# Editing a nanobody against a heme-degrading domain-containing protein

The surface covered by the nanobody consisted mainly of two helical stretches and the loops that follow them. It belonged to the target, a heme-degrading domain-containing protein from the Terrabacteria group. All structures and binding outcomes here were computed from models of the complex, and none was measured.

Target sequence: MEQFVIDRAFIDRVTYALSLSAKHNVIGYELFLYGKTLLYYCDINLSIDKASWIERKRNSCIQFENSTLDLNIKNKGDLSEFYDKYGLNTEHYCLTPGSVPIFNEHNHCVGALTITGLTPEDDHRMALKVLGIEGGL

Starting nanobody: DVQLQASGGGSVQAGGSLRLSCVASQNIDDFKMMGWYRQVPGSQRERVALIGKRLAEYAGSVEGRFTISRDNAKNSIYLQMNNLKPEDSAVYYCRAADDDVYWGQGTQVTVSS

Predicted complex (target, then binder):
Amino acid sequence: MEQFVIDRAFIDRVTYALSLSAKHNVIGYELFLYGKTLLYYCDINLSIDKASWIERKRNSCIQFENSTLDLNIKNKGDLSEFYDKYGLNTEHYCLTPGSVPIFNEHNHCVGALTITGLTPEDDHRMALKVLGIEGGL
Amino acid sequence: DVQLQASGGGSVQAGGSLRLSCVASQNIDDFKMMGWYRQVPGSQRERVALIGKRLAEYAGSVEGRFTISRDNAKNSIYLQMNNLKPEDSAVYYCRAADDDVYWGQGTQVTVSS
């Protein structure tokens, strides 16, 4: 797992990278850490429907401590079985890619970075890029 | 082999409180999700409350009245049920899930008017 020291410099770096991404793309995003939304943004041109994915992606990501892309791939054959197995309310969870977990220096999942507004795969790659993780675009 | 032992059921008057306990035979950090379901005769089991490593979630009918919690040292989860109503009467089941799903034995909760 890529690990981070969660300090002011980390927050400033992520904030700046998100602002650059939002200037060039119609996206929404959330930086969620330690049970709190620290950053939230929705482009004025982002449809309300696309904005509604942020919370659902984040919830799945932090509950299972895994990116929604990886959860989607692992459960691609039967998403309804995954929801049923864990008793998940689909109003609050989804496996649509675009949320990436954030691990601190002790390898604890302490939050997630979530992107919406692009293709699901591009949302995921943008989140990786913002965090500086290999495989981001 | 996973075993879940639920306890703490009983009879109370409306407005009363009960606390259910579920003890697992293994470290509860091994599960991705645990929770409480309930069943009235003739109906399917319905979700009451879930708890993962980060989030607790409740059925709308119990939100604000019930609280799920976990104690890793005791391999246990709990359901604190306050302001109980007759419609909360049911058999309550503890459930845990990792790659598989496990159910405990039920404990009866009866709320009288």

Residues are numbered sequentially along each chain, without an antibody numbering scheme. At the start, the binder's CDR2 lay along target residues N59 to Q63 and the loop from G87 to Y93. CDR3 met target D84 to Y86, and CDR1 bridged the two helices. Each round edited the best design so far, called the incumbent.

## The CDRs across the two helices

Round 1 made A97→V in CDR3, which seemed inconsequential for predicted binding. Alanine had rested against target Y86, and the larger valine reached target K85 as well. Binder E57 gained a hydrogen bond to target Y93, but binder V101 lost its packing against K85, so the gains and losses may have cancelled. The starting design remained the incumbent.

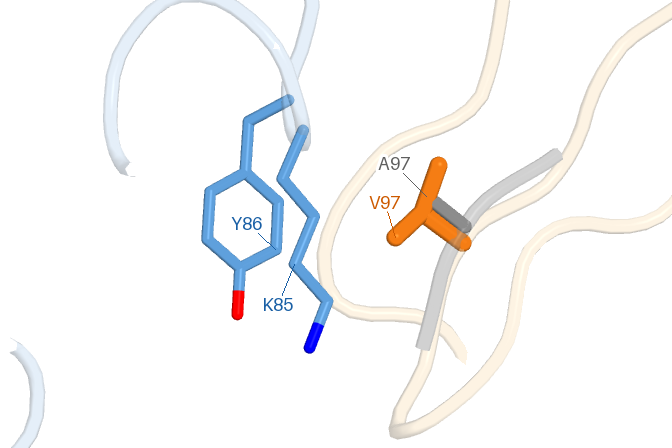
A97→V beside target K85 and Y86, with the old side chain in gray, the new one in orange and target residues in blue. Here and below, any dashes link polar atoms that lie close in one sampled model; only those that persist from model to model count as bonds in the text.

In round 2, the variant with L55→R and E57→Y in CDR2 showed far poorer predicted binding. Leucine had lain against target N59, I62 and Q63, with a backbone hydrogen bond to Q63. Glutamate had hydrogen-bonded to target H92 and packed against H92 and Y93. The variant could not be placed reliably on the target. Added bulk and a shift toward positive charge were plausible causes, but the two edits could not be judged separately.

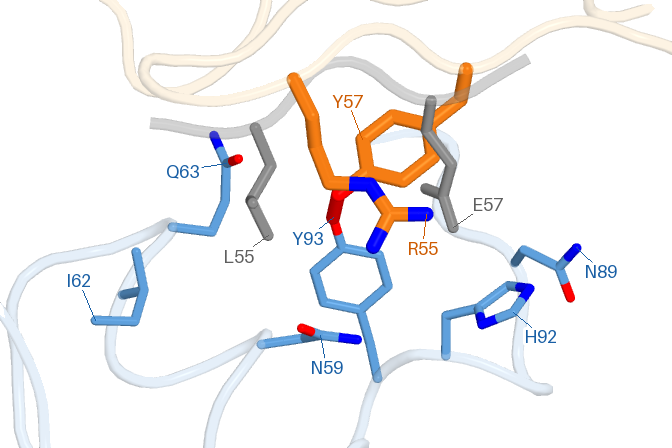
L55→R and E57→Y with target N59, I62, Q63, N89, H92 and Y93.

Round 3's variant, L50→Y in CDR2, was predicted to be affinity-lowering. Leucine had touched target G87, while tyrosine touched both Y86 and G87. The wider contact did not explain the loss, although a partly buried hydroxyl without a hydrogen-bond partner could have carried a cost. Leucine stayed.

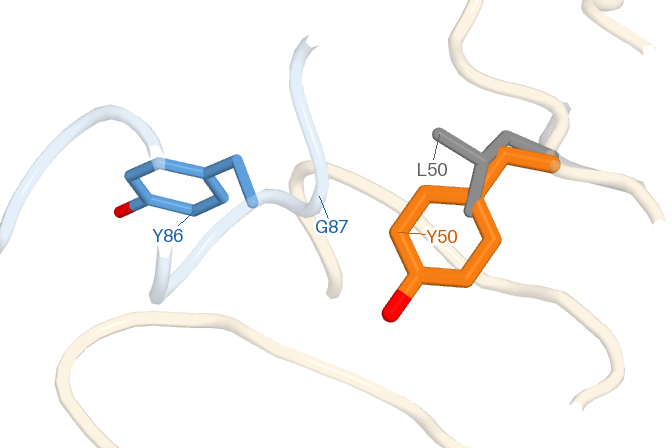
L50→Y next to target Y86 and G87.

Per the model, round 4's D29→S in CDR1 probably left recognition of the target intact. Neither aspartate nor serine made a lasting contact, so the charge apparently mattered little there. Binder K53 gained a contact with target E65 without evident benefit, and the edit was not kept.

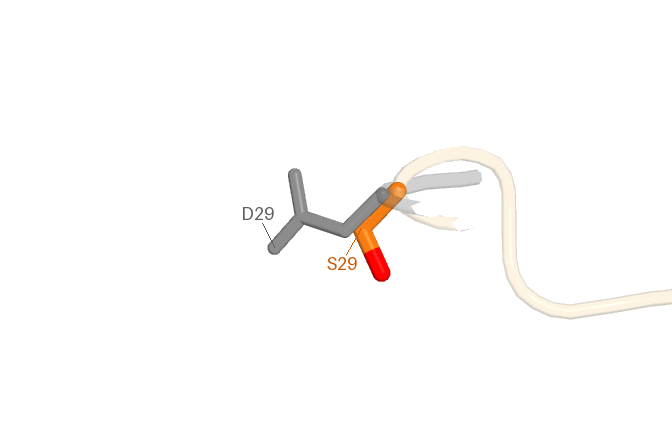
D29→S, with no target residue near enough to be drawn.

Under round 5's E57→M in CDR2 and D98→Q in CDR3, predicted affinity went down. Methionine still lay against target Y93 but gave up glutamate's hydrogen bond and packing with H92. The binder backbone at 98 kept its hydrogen bond to target Y86 and added one to K85. Losing the carboxylate at 57 looked the likelier cause, though neither edit was tested alone. Both were dropped.

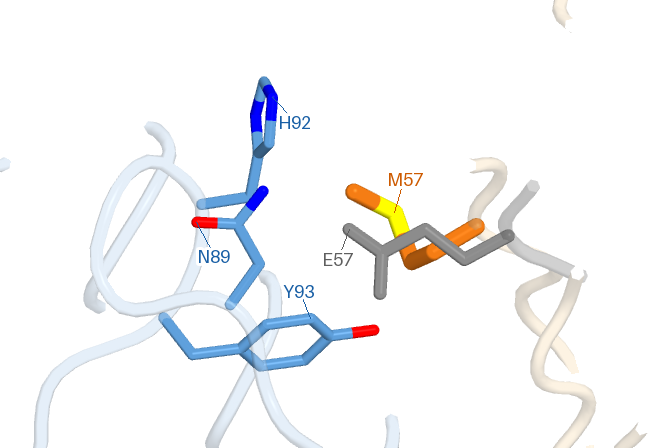
E57→M with target N89, H92 and Y93.

Round 6 placed A97→F in the incumbent, where it seemed strongly unfavorable to predicted binding. Alanine had fitted against target Y86, whereas phenylalanine yielded no dependable model of the complex. Since valine had been tolerated, the space probably allowed a small branched side chain but not an aromatic ring.

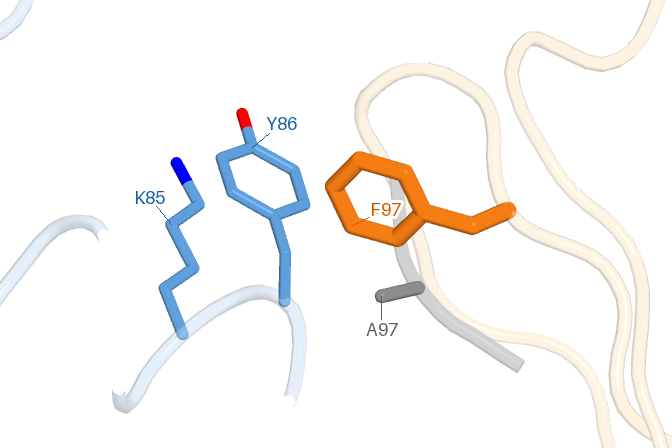
A97→F beside target K85 and Y86.

In round 7, the variant combining M33→I in CDR1 with A97→V showed better predicted binding and became the incumbent. Methionine had packed against target Q63 and Y86, and isoleucine added F64. Valine again reached target K85 as well as Y86. Elsewhere, binder K53 met target E65, while binder L55 packed against target Y93 and binder E57 hydrogen-bonded to it. Binder D98 lost its backbone bond to target Y86, and binder V101 its packing against K85.

Because A97→V alone had been neutral, the comparison pointed to M33→I, either by itself or in cooperation with valine. Isoleucine is branched and less flexible than methionine, which may have suited the aromatic surface of target F64 and Y86.

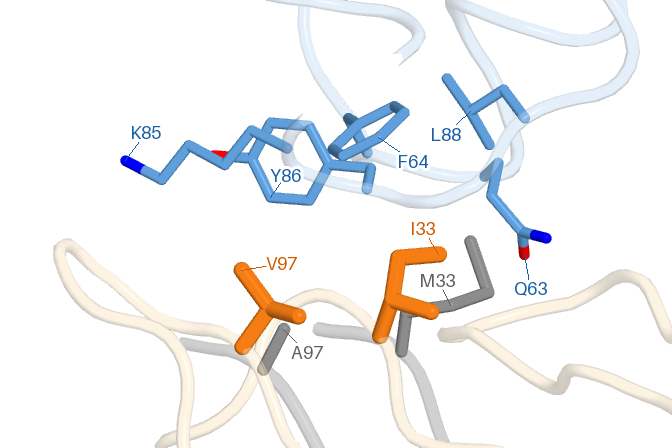
M33→I and A97→V among target Q63, F64, K85, Y86 and L88.

## Around target Q63 and L88

Round 8's variant, K32→D in CDR1 with R54→V in CDR2, was computed to be affinity-preserving. Aspartate kept lysine's packing against target F64 and Y86 and added a hydrogen bond to Y86. Valine retained arginine's contact with target I62 and the backbone bond to Q63, but lost a salt bridge to E65 and a hydrogen bond to the C109 backbone. One edit may have offset the other, or both may have mattered little. The incumbent stood.

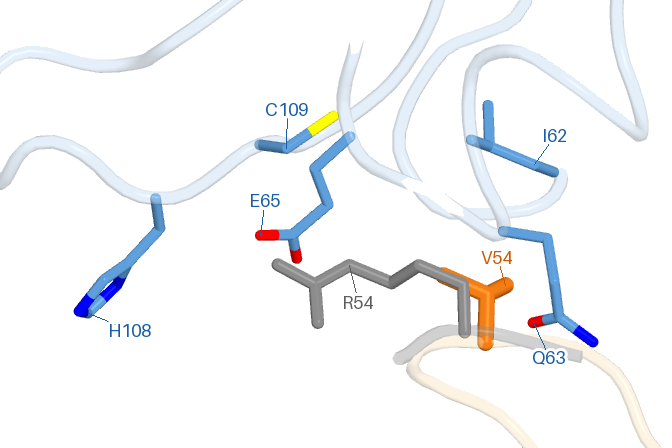
R54→V with target I62, Q63, E65, H108 and C109.

According to the model, L50→P in round 9 probably impaired recognition of the target. In this incumbent leucine rested against target L88, while proline only grazed G87. Binder K53 and R54 also lost their backbone hydrogen bonds to target Q63, and K53 left target E65. Proline restricts the backbone and lacks an amide hydrogen, so it may have distorted the strand leading into the CDR2 turn. It was discarded.

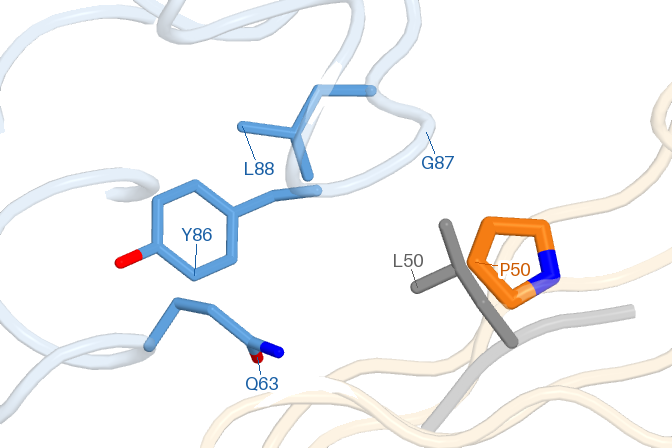
L50→P with target Q63, Y86, G87 and L88.

Under A56→P in CDR2, the edit of round 10, predicted affinity went up, and the variant became the incumbent. Neither alanine nor proline held a steady contact with the target, but the surroundings shifted. Binder K32 gained a backbone hydrogen bond to target Q63, and the binder's framework residue R47 gained a bond to the backbone of target L88.

Against those gains, binder I33 left target F64 and binder L50 left target L88. Binder R54 lost its backbone bond to target Q63 and approached the similarly charged target R58. These mixed changes did not explain the improvement. One possibility was that proline at this position steadied CDR2 in a useful shape.

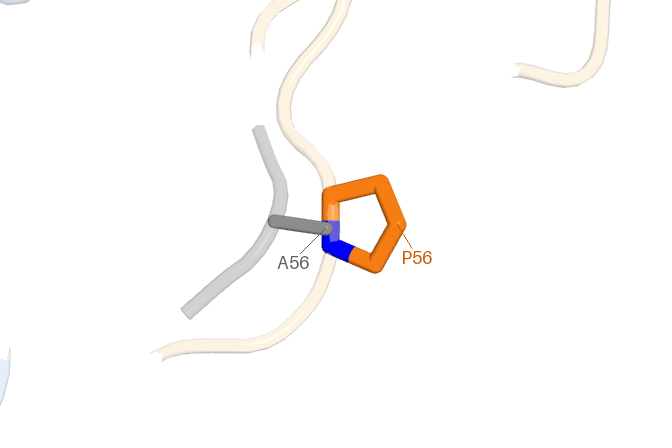
A56→P, with no target residue close enough to appear.

Round 11 put L50→F into the incumbent, and it seemed favorable to predicted binding. Leucine had by then only skimmed target Y86 and G87. Phenylalanine restored packing against target L88, and binder E57 gained a hydrogen bond to target H92. The edit was carried forward.

A larger nonpolar side chain plausibly filled a gap beside the target loop. Tyrosine's poorer showing at this position might have reflected its hydroxyl, but it had been tried in the starting design, so the two rings were never compared in the same setting.

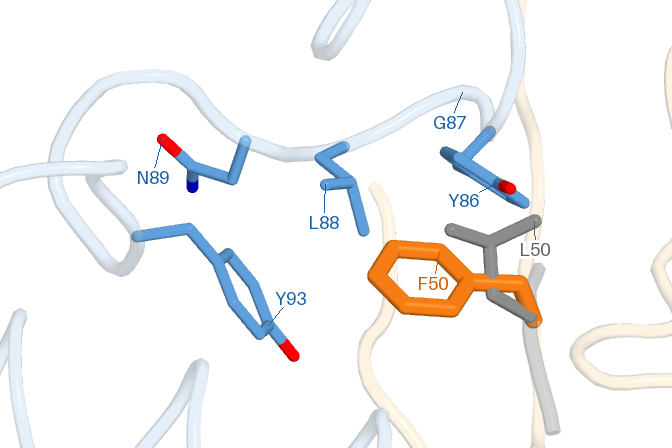
L50→F alongside target Y86, G87, L88, N89 and Y93.

## The H92–Y93 loop and the neighboring helices

In round 12, the E57→D variant showed far poorer predicted binding. Glutamate had hydrogen-bonded to target H92 and Y93 and packed against Y93, whereas aspartate engaged only H92. Binder R47 lost its bond to the target L88 backbone and binder R54 its bond to target Y93, although binder F50 picked up target G87. Aspartate has the same charge but is one methylene shorter, which suggested that reach mattered and negative charge alone was insufficient.

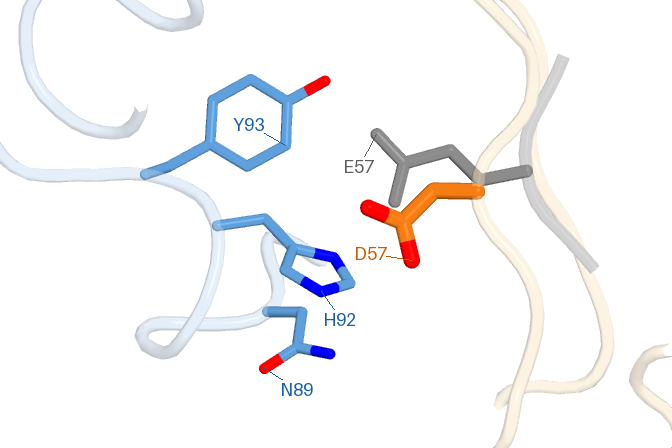
E57→D facing target N89, H92 and Y93.

Round 13's variant, E57→H, was predicted to be sharply affinity-lowering. No trustworthy bound arrangement emerged, so histidine's contacts could not be read. Its ring can form hydrogen bonds, but it probably could not reproduce the way a flexible, negatively charged glutamate bridged target H92 and Y93.

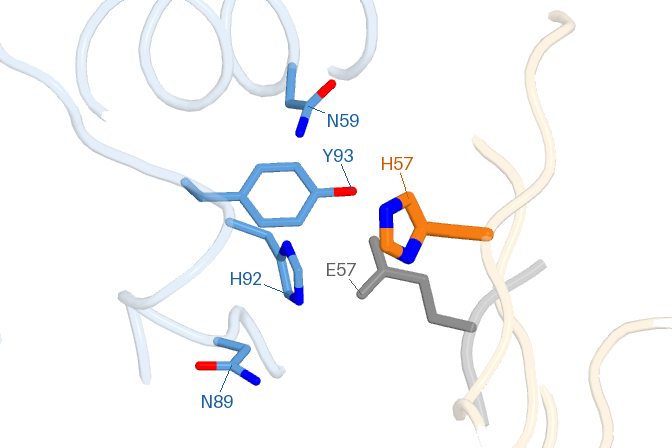
E57→H with target N59, N89, H92 and Y93.

Per the model, V97→W in round 14 probably impaired recognition of the target severely. Valine had sat against target K85 and Y86, while the tryptophan variant found no convincing position on the target. Together with the phenylalanine result, this suggested a size limit at this CDR3 site: alanine and valine fitted, and large rings probably crowded the target helix.

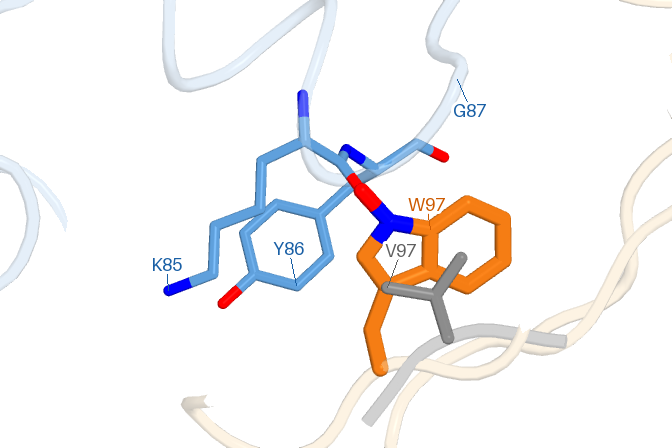
V97→W beside target K85, Y86 and G87.

Under round 15's E57→S and V101→D, computed affinity fell steeply. Glutamate had bonded to target H92 and Y93, while the CDR3 valine had only brushed target K85. The variant's placement was too uncertain to show whether aspartate paired with that lysine. Serine's short reach fitted the other losses at binder position 57, but a contribution from V101→D could not be excluded.

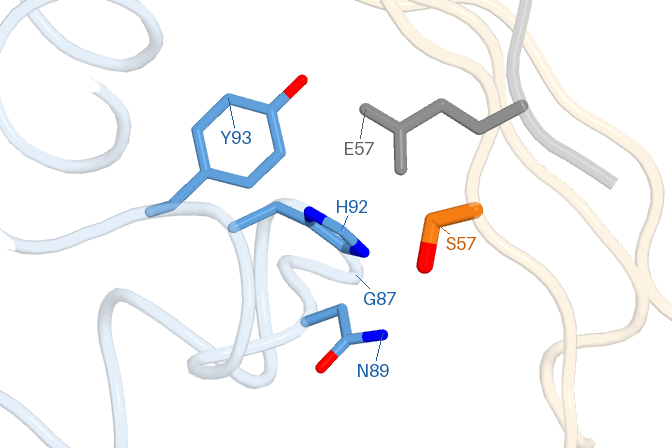
E57→S with target G87, N89, H92 and Y93.

Round 16's R54→G, placed in the incumbent, seemed unfavorable to predicted binding. Despite lying near target R58, arginine had packed against target N59, I62, Q63 and Y93 and hydrogen-bonded to N59 and Y93. Glycine kept only a glancing contact with Q63. Binder K53 also left target E65, while binder I33 gained target L88.

Valine had been tolerated at 54, albeit alongside K32→D in an earlier incumbent. The loss may therefore have come more from missing packing or a looser loop than from missing charge.

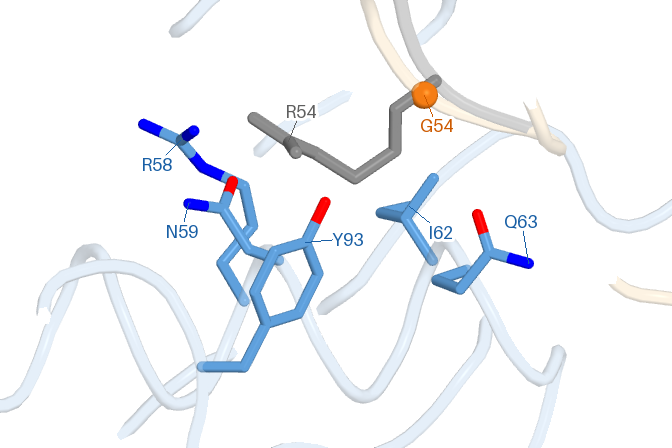
R54→G among target R58, N59, I62, Q63 and Y93.

In round 17, the E57→K variant showed much poorer predicted binding, and no reliable complex was obtained. The edit replaced the carboxylate that had linked target H92 and Y93 with a positive group unable to accept hydrogen bonds, which probably removed that anchor. The incumbent kept its glutamate.

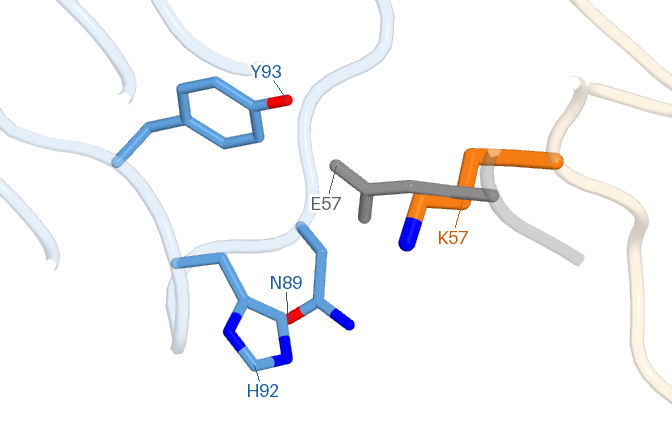
E57→K facing target N89, H92 and Y93.

## The interface as a whole

The best design overall was the incumbent from round 11, carrying M33→I, L50→F, A56→P and A97→V. Its predicted binding was far better than that of the starting nanobody, and its interface was modelled with confidence.

Final nanobody: DVQLQASGGGSVQAGGSLRLSCVASQNIDDFKIMGWYRQVPGSQRERVAFIGKRLPEYAGSVEGRFTISRDNAKNSIYLQMNNLKPEDSAVYYCRAVDDDVYWGQGTQVTVSS

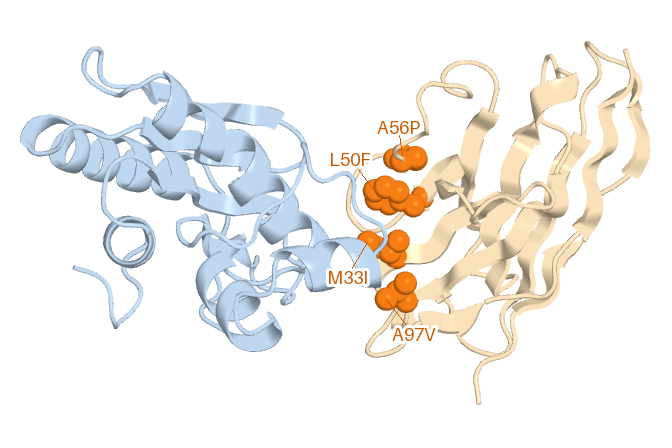
The whole final complex, with the target in pale blue, the binder in pale orange and the side chains that differ from the start as orange spheres.

Along the target loop, the predictions favored glutamate at binder position 57, with the length and chemistry to bond to both target H92 and Y93. Every variant that replaced it fared worse. Nearby they favored phenylalanine at binder position 50 against target L88, while binder R47 held the backbone of target G87 and L88.

Around target Y86, they favored compact, branched, nonpolar side chains: isoleucine at binder position 33, accompanied by valine at 97. Binder K32 covered target F64 and Y86, and binder R95 and D99 hydrogen-bonded to the target's D84–K85 stretch. Near target Q63, binder K53 and R54 supplied packing and hydrogen bonds, and proline at 56 helped without steady contact of its own.

The predictions argued against shortening or reversing the charge of binder E57, placing large aromatic rings at 97, or stripping position 54 to glycine. At position 50 they disfavored proline and, at least in the starting design, tyrosine.